# Shaping a minibinder for a DUF721 protein

The target is a DUF721 domain-containing protein from Chloroflexota.

Target sequence: MVRVRDAKPEELAPKPRKPRALSPRQLAIKRREATLDKVLNELGAGPASWIKKIELEDNEKLVTIRAAVARQIKASGSTVNLGVRNGAIYLSRGPIPGGRGGRRKKSA

Starting binder sequence: WHFSRSEREEIIDLTEDILYLAQEHLLDEKFIDALEDYAGNVVALMDNAESSSEARYRAFVALVDFLDANELDATSDADVAKDYREIRAAKAAQ

Predicted complex (target, then binder):
Amino acid sequence: MVRVRDAKPEELAPKPRKPRALSPRQLAIKRREATLDKVLNELGAGPASWIKKIELEDNEKLVTIRAAVARQIKASGSTVNLGVRNGAIYLSRGPIPGGRGGRRKKSA
Amino acid sequence: WHFSRSEREEIIDLTEDILYLAQEHLLDEKFIDALEDYAGNVVALMDNAESSSEARYRAFVALVDFLDANELDATSDADVAKDYREIRAAKAAQ
Repeated sequence: MVRVRDAKPEELAPKPRKPRALSPRQLAIKRREATLDKVLNELGAGPASWIKKIELEDNEKLVTIRAAVARQIKASGSTVNLGVRNGAIYLSRGPIPGGRGGRRKKSA
Repeated sequence: WHFSRSEREEIIDLTEDILYLAQEHLLDEKFIDALEDYAGNVVALMDNAESSSEARYRAFVALVDFLDANELDATSDADVAKDYREIRAAKAAQ
């Protein structure tokens, strides 16, 4: 059975139009992107055999961080390879043996 | 329902793309949390060489059905949803 009550005119007022502030999740994404950009630049400038490991914090999901890393590689046009092993993410311009995604993407 | 290595890699790439884009474009935290669960299951099963074909297919269909239920076809992610449906249709024809 529905409930009926009197309503105040303020309940019909449109909300003010303001740019949305970034959520805590979106802020964390932006900070992570800055860190990953730095890592990819270091790998690009260093030896091709250099390997970087990303270790997850207890509150981080592998799929989410993996997706962020894959996105950053794509966005930067980097040839860095991504591999996942024992719950950690590995990055190198060289092949990652036994890892997923050892092939390079060629699309521009 | 067999998934070749290259198909599994493609599905992982598409899944990671939509998970990232959903966080950029969608502010509904409950949707993103649910998407992470579906996406995590797909990626884990596609990435694991020992997963059964049936488990991979069930996880994939569950993700596609979740995306369809949330009408992502009408967003900027419609190309990703289309790619998933094409893969699903190709598998159903086997």

Every structure and every verdict on binding here comes from computation, and none has been measured.

## The second helix and its neighbours

Problem: Does the binder mutation Asp47Asn improve or worsen binding to the target?

Solution: It is predicted to worsen binding greatly. Asp47 forms a salt bridge with the target's Arg66, whereas the mutant cannot be placed reliably on the target. Asparagine is similar in size but neutral, so the charge probably matters. The starting design remains the reference, the best design so far, from which each mutant is made and against which it is judged.

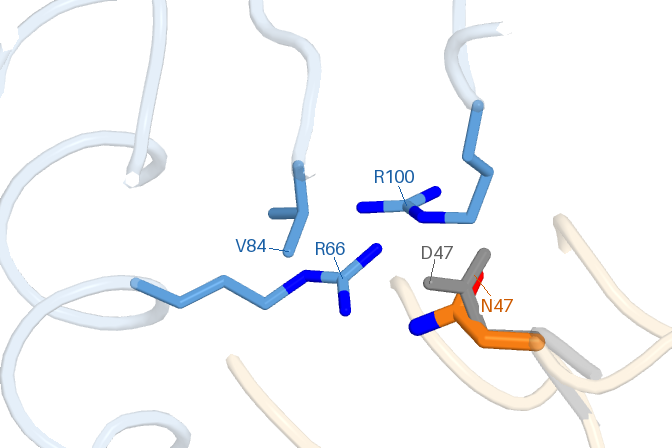
Asp47Asn laid onto the reference pose, with the old side chain in gray, the new one in orange, and the target's Arg66, Val84 and Arg100 in blue. Throughout, dashed lines are the polar contacts of just the one model drawn; only those that persist from model to model count as bonds in the text.

Problem: Could Tyr20Val, Glu36Arg and Val43Asp give the binder a tighter hold?

Solution: No, the predicted hold is far looser, with no dependable pose. In the reference, Tyr20 hydrogen-bonds to target Glu33, Glu36 pairs with target Arg25 and Lys61, and Val43 rests against target Val63 and Arg66. The missing ring, the reversed charge or the acid at a nonpolar contact could each be responsible.

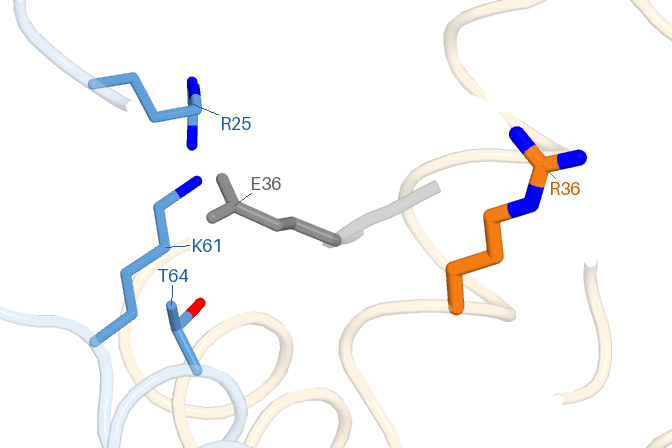
Glu36Arg laid onto the reference pose, with target Arg25, Lys61 and Thr64.

## Across the two binding helices

Problem: If we introduce Glu24Tyr, should we expect the binder to improve?

Solution: Yes, improvement is expected. Glu24, on the first helix, sits near the target's similarly charged Glu33. Tyrosine instead lies against target Gln26, Ile29 and Lys30, with a backbone hydrogen bond to Gln26. It plausibly both relieves repulsion and adds packing. This mutant becomes the reference.

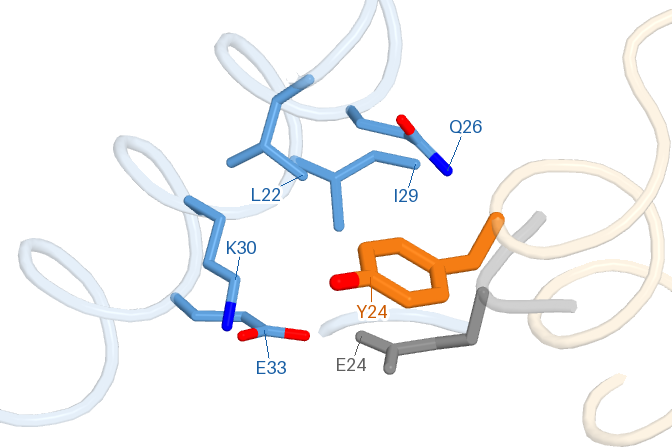
Glu24Tyr with target Gln26, Ile29, Lys30 and Glu33.

Problem: Are Glu16Met, Tyr24Gln and Val43Glu expected to increase affinity?

Solution: No; a large decrease is expected, and the binder's placement becomes uncertain. Methionine cannot keep Glu16's salt bridges to target Arg66 and Arg103, glutamine lacks Tyr24's ring, and glutamate puts a charge where Val43 meets target Val63. Their effects cannot be separated.

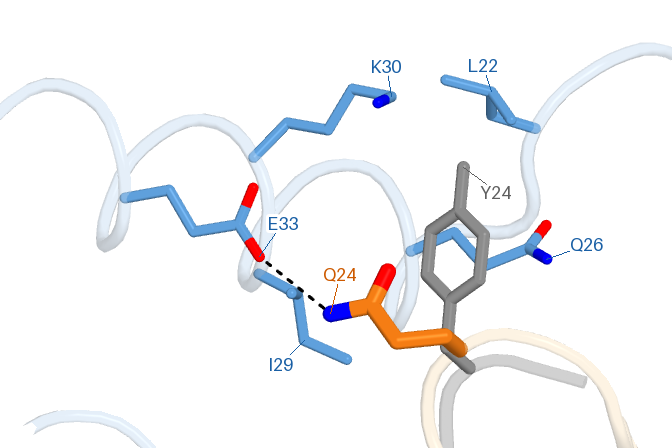
Tyr24Gln with target Gln26, Ile29, Lys30 and Glu33.

Problem: How would you describe the impact of Leu14Phe and Leu19Tyr on binding?

Solution: Strongly negative, by prediction, with no trustworthy pose. Leu14 has no consistent target contact, while Leu19 sits against target Val63. Tyrosine may be too large or polar there, or phenylalanine may disturb the binder's own fold.

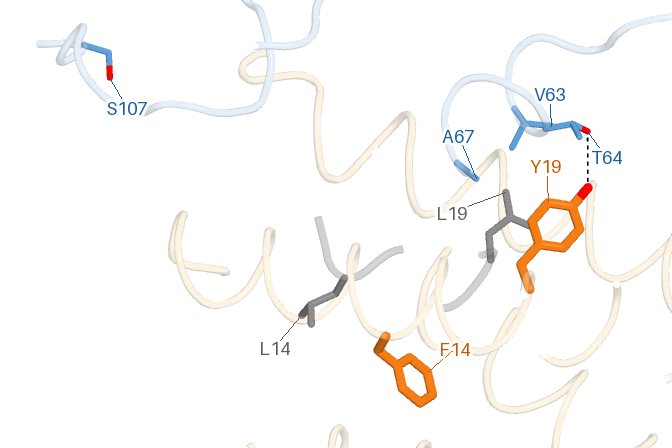
Leu19Tyr and Leu14Phe with target Val63, Thr64 and Ala67.

Problem: With Gly40Tyr, would the binder hold the target more firmly?

Solution: No, less firmly in the model. Gly40, on the second helix, only grazes target Val63, and tyrosine packs against it. That added contact does not explain the decline.

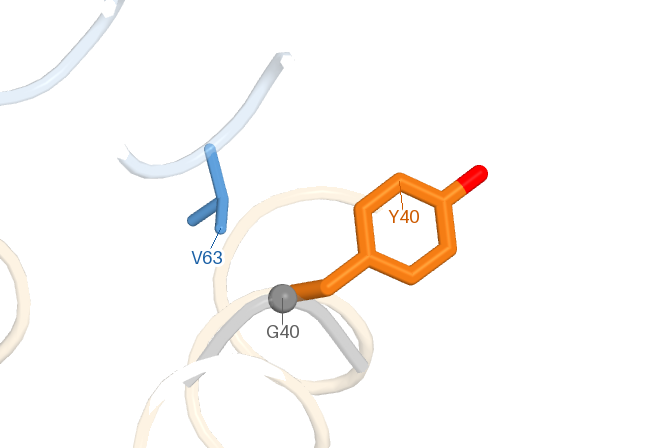
Gly40Tyr with target Val63.

Problem: Do Ile12Trp, Asp13Tyr and Tyr20Glu improve or worsen binding?

Solution: They worsen predicted binding severely, leaving no reliable pose. In the reference, Ile12 leans on target Arg100, Asp13 pairs with target Arg100 and Arg103, and Tyr20 reaches target Ile29, Glu33 and Arg71. Losing the acid or the ring could hurt, as could tryptophan's bulk.

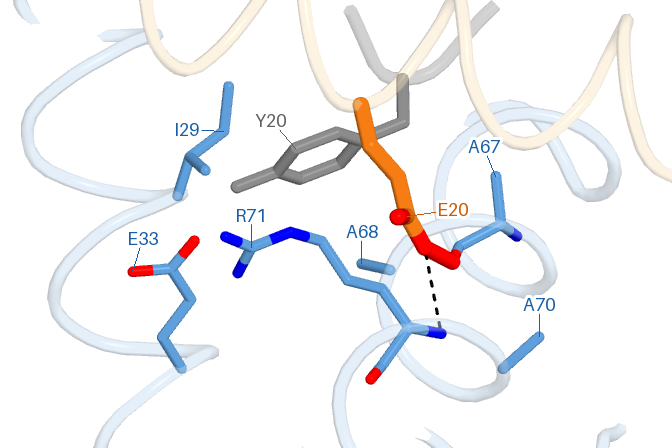
Tyr20Glu with target Ile29, Glu33 and Arg71.

## The connecting loop and its flanks

Problem: Could Trp1His and Leu26Gly tighten the binder's hold?

Solution: Yes, a much tighter hold is predicted. Neither residue at position 1 keeps in contact with the target, nor does Leu26, and Gly26 merely brushes target Gln26. The contacts leave the gain unexplained. Glycine might ease the turn between the helices, but neither mutation is tested alone. Both enter the reference.

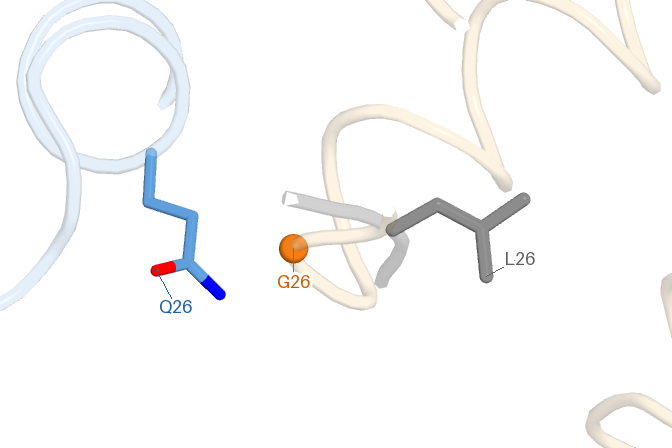
Leu26Gly with target Gln26.

Problem: If we introduce Tyr24Asn, Glu36Gln and Ala39Met, should we expect improvement?

Solution: No, expect a steep decline, with the pose left uncertain. Tyr24 has a backbone hydrogen bond to target Gln26, Glu36 has salt bridges to target Arg25 and Lys61, and Ala39 just reaches target Val63. Neutralizing Glu36 is a plausible cause, though losing the ring or adding methionine's bulk may contribute.

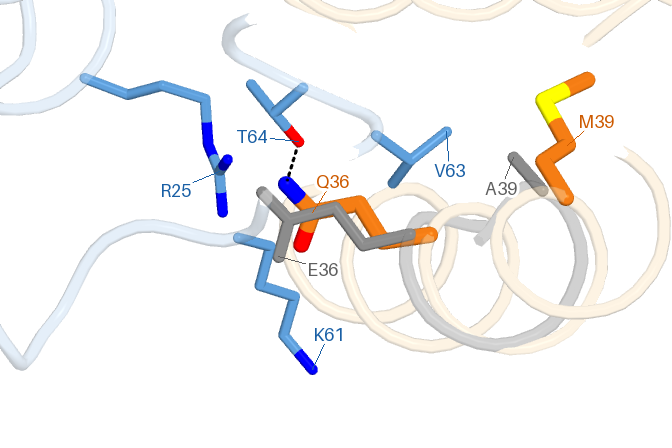
Glu36Gln and Ala39Met with target Arg25, Lys61, Val63 and Thr64.

Problem: Are Leu21Asp, Gln23Ile and Asp83Tyr expected to increase affinity?

Solution: Yes, an increase is expected. Leu21 hardly meets target Arg71, but aspartate forms a salt bridge with it. Ile23 gives up glutamine's hydrogen bond to target Arg25, keeps the packing there and adds target Ile29. Tyr83, on the fourth helix, gains a glancing contact with target Arg71.

Nearby, Tyr20 gains packing against target Ala67 and Ala68, and Tyr24 against target Ile29. Charge pairing and nonpolar contact may both help. All three mutations join the reference.

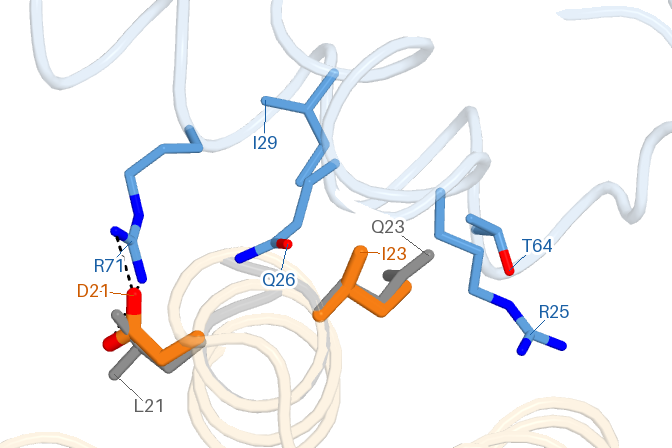
Gln23Ile and Leu21Asp with target Arg25, Ile29 and Arg71.

Problem: What impact would Asp21Gly, Ile23Trp and Asp33Glu have on binding?

Solution: A very negative one, as computed. Gly21 loses the salt bridge to target Arg71, and Glu33, though still acidic, loses the one to target Arg25. Trp23 keeps isoleucine's partners and adds target Thr64, but the binder's Ile32 and Glu36 also lose their interactions with that same Arg25. The larger side chains may upset the fit around it.

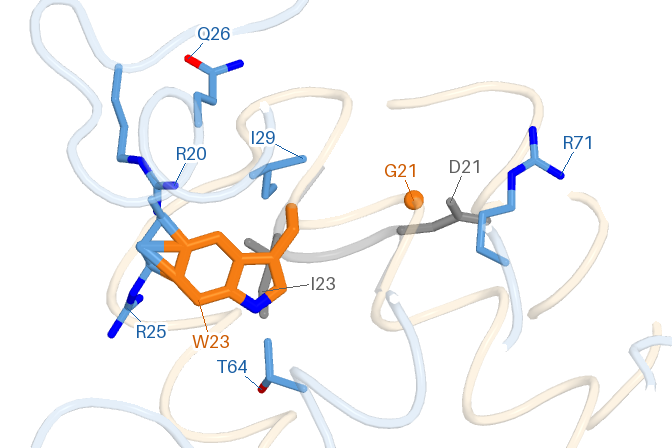
Ile23Trp and Asp21Gly with target Arg25, Ile29, Thr64 and Arg71.

## The middle of the interface

Problem: Carrying Tyr20Glu and Ala39Lys, would the binder hold on more firmly?

Solution: No, far less firmly, the model suggests. Tyr20 spans target Ile29, Ala67, Ala68 and Arg71 and hydrogen-bonds to target Glu33. Glutamate keeps only Ile29 of these and pairs with target Arg32. Lys39 skims target Thor64, where alanine skims target Val63. The binder shifts, and new contacts, including Asp13 with target Arg66, apparently fail to offset the salt bridges lost from Glu16 to target Arg66 and Asp17 to target Lys74.

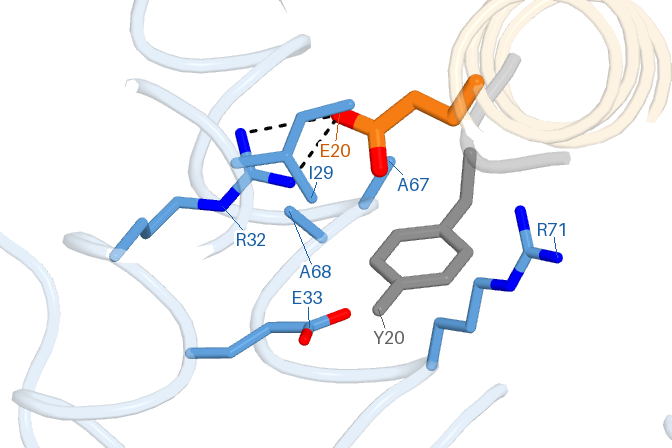
Tyr20Glu with target Ile29, Arg32, Glu33 and Arg71.

Problem: Can you tell whether Tyr20Arg and Tyr24Leu improve or worsen binding?

Solution: They worsen it sharply in the prediction. Leu24 preserves tyrosine's contacts with target Gln26 and Ile29. The binder's Arg20 pairs with target Glu33, but loses much of the ring's packing and brings positive charge beside target Arg71. This points toward position 20, although the mutant does not isolate it.

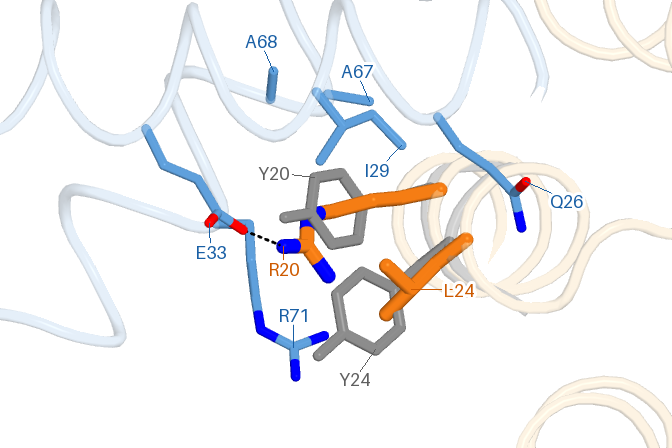
Tyr20Arg and Tyr24Leu with target Gln26, Ile29, Glu33 and Arg71.

Problem: Could Glu16Leu and Ile23Leu give a tighter hold?

Solution: No, a looser hold is predicted. Leu16 still lies against target Arg66 and Ala67, but forfeits the salt bridges to target Arg66 and Arg100. Leu23 only brushes target Arg25 and Ile29, where isoleucine packs, and the binder's Leu19, Tyr24 and Glu29 also lose contacts. Both charge and side-chain shape may matter.

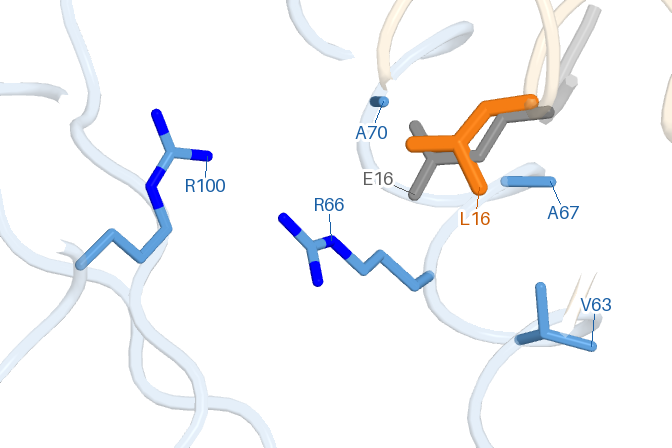
Glu16Leu with target Arg66, Ala67 and Arg100.

Problem: Should we expect Ile23Met, Tyr38Lys and Asp47Glu to improve the binder?

Solution: No, expect a decline. Met23 stays against target Arg25 but trades target Ile29 for Thr64. Glu47 retains the salt bridge to target Arg66, and position 38 has no lasting target contact either way. These modest changes identify no clear cause.

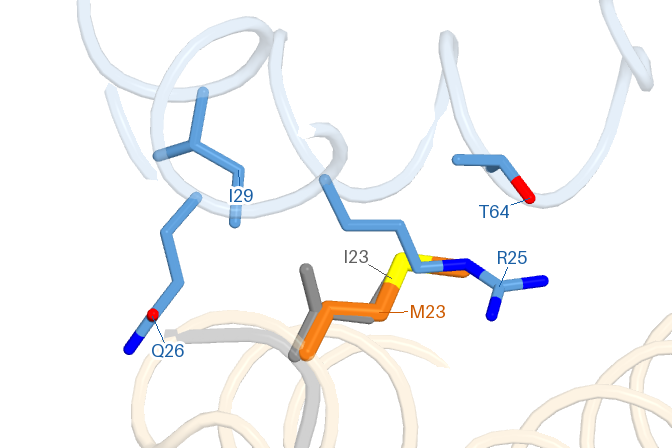
Ile23Met with target Arg25, Ile29 and Thr64.

## Along the first helix into the loop

Problem: Is Asp17Phe expected to increase affinity?

Solution: No; a large decrease is expected. Asp17 forms salt bridges with target Arg71 and Lys74. Phenylalanine scarcely contacts that arginine, and the binder's Asp21 loses its bridge to it too. This lone mutation suggests that the basic patch needs an acidic partner.

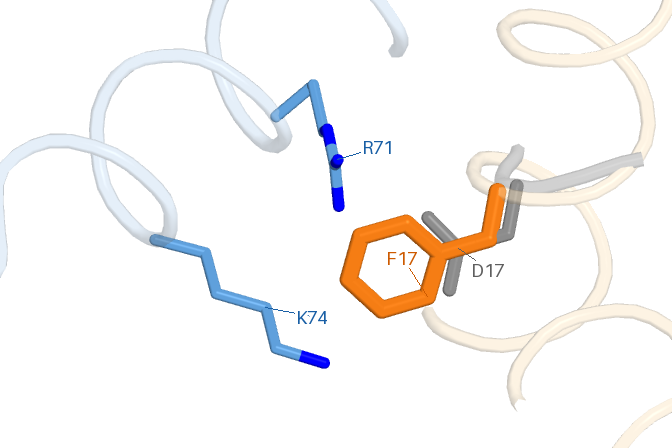
Asp17Phe with target Arg71 and Lys74.

Problem: How would you describe the impact of Tyr20Glu alone?

Solution: Negative, according to the prediction. Glutamate still meets target Ala68 and Arg71, but loses target Ile29, Ala67 and the hydrogen bond to Glu33. Tyrosine probably suits this site because it offers both a broad ring and a hydroxyl. The decline is milder than with Ala39Lys included, suggesting that lysine adds harm in that pairing.

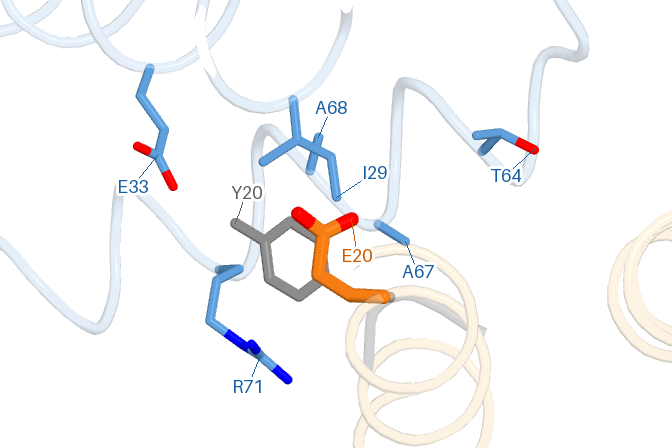
Tyr20Glu with target Ile29, Glu33, Ala67, Ala68 and Arg71.

Problem: With Gly26Arg, would the binder hold the target more firmly?

Solution: No, the modelled hold is much weaker. Where glycine lightly touches target Gln26, arginine hydrogen-bonds to it and to the backbone of target Ala21. However, it also lies against the positively charged target Arg20, while Tyr20 loses target Ala67 and Tyr24 loses target Ile29. Repulsion or a less accommodating loop may outweigh the new bonds.

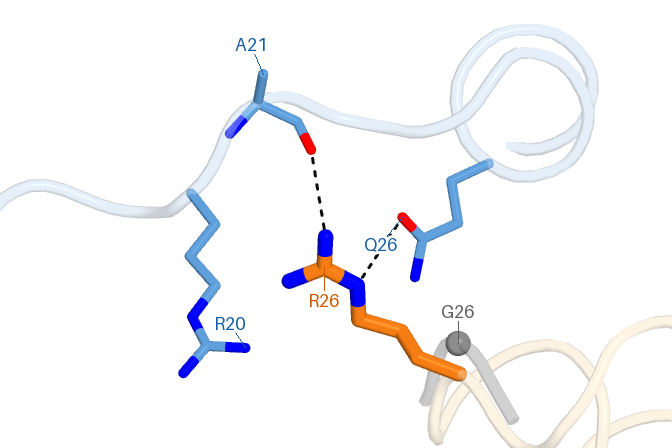
Gly26Arg with target Arg20, Ala21 and Gln26.

## The whole interface

The best design in the series carries Trp1His, Leu21Asp, Gln23Ile, Glu24Tyr, Leu26Gly and Asp83Tyr. Its interface is modelled with confidence, and its predicted binding is far better than the starting design's.

Final binder sequence: HHFSRSEREEIIDLTEDILYDAIYHGLDEKFIDALEDYAGNVVALMDNAESSSEARYRAFVALVDFLDANELDATSDADVAKYYREIRAAKAAQ

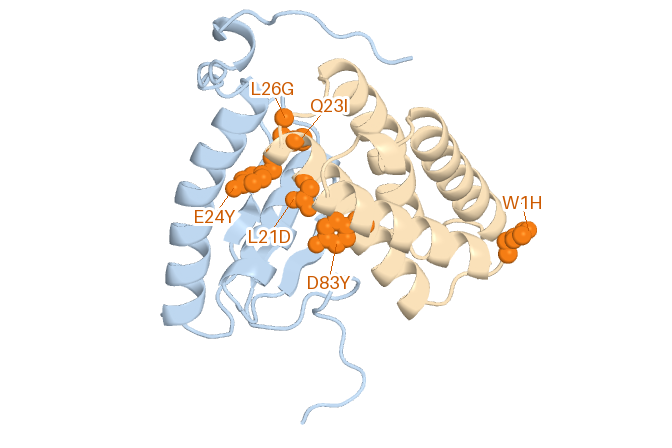
The final complex, with the target in pale blue, the binder in pale orange and side chains that differ from the start as orange spheres.

The predictions favor acidic helices facing this target's basic side chains. On the first helix, Asp13 pairs with target Arg100, Glu16 with target Arg66 and Arg100, Asp17 with target Arg71 and Lys74, and Asp21 with target Arg71. On the second, Glu29, Asp33 and Glu36 gather around target Arg25, Asp37 meets target Lys61, and Asp47 meets target Arg66. Single mutations give the clearest support to the acids at positions 17 and 47.

Among these charges, the predictions favor moderately sized nonpolar residues: Leu19 and Val43 against target Val63, Ile23 against target Arg25 and Ile29, and Ile32 against target Arg25. They also favor tyrosines at binder positions 20 and 24, and glycine at 26.

They disfavor removing paired acids, placing like charges together, replacing Tyr20, and putting tyrosine at binder position 40 or arginine at 26. A side chain that touches more of this target does not necessarily improve predicted binding.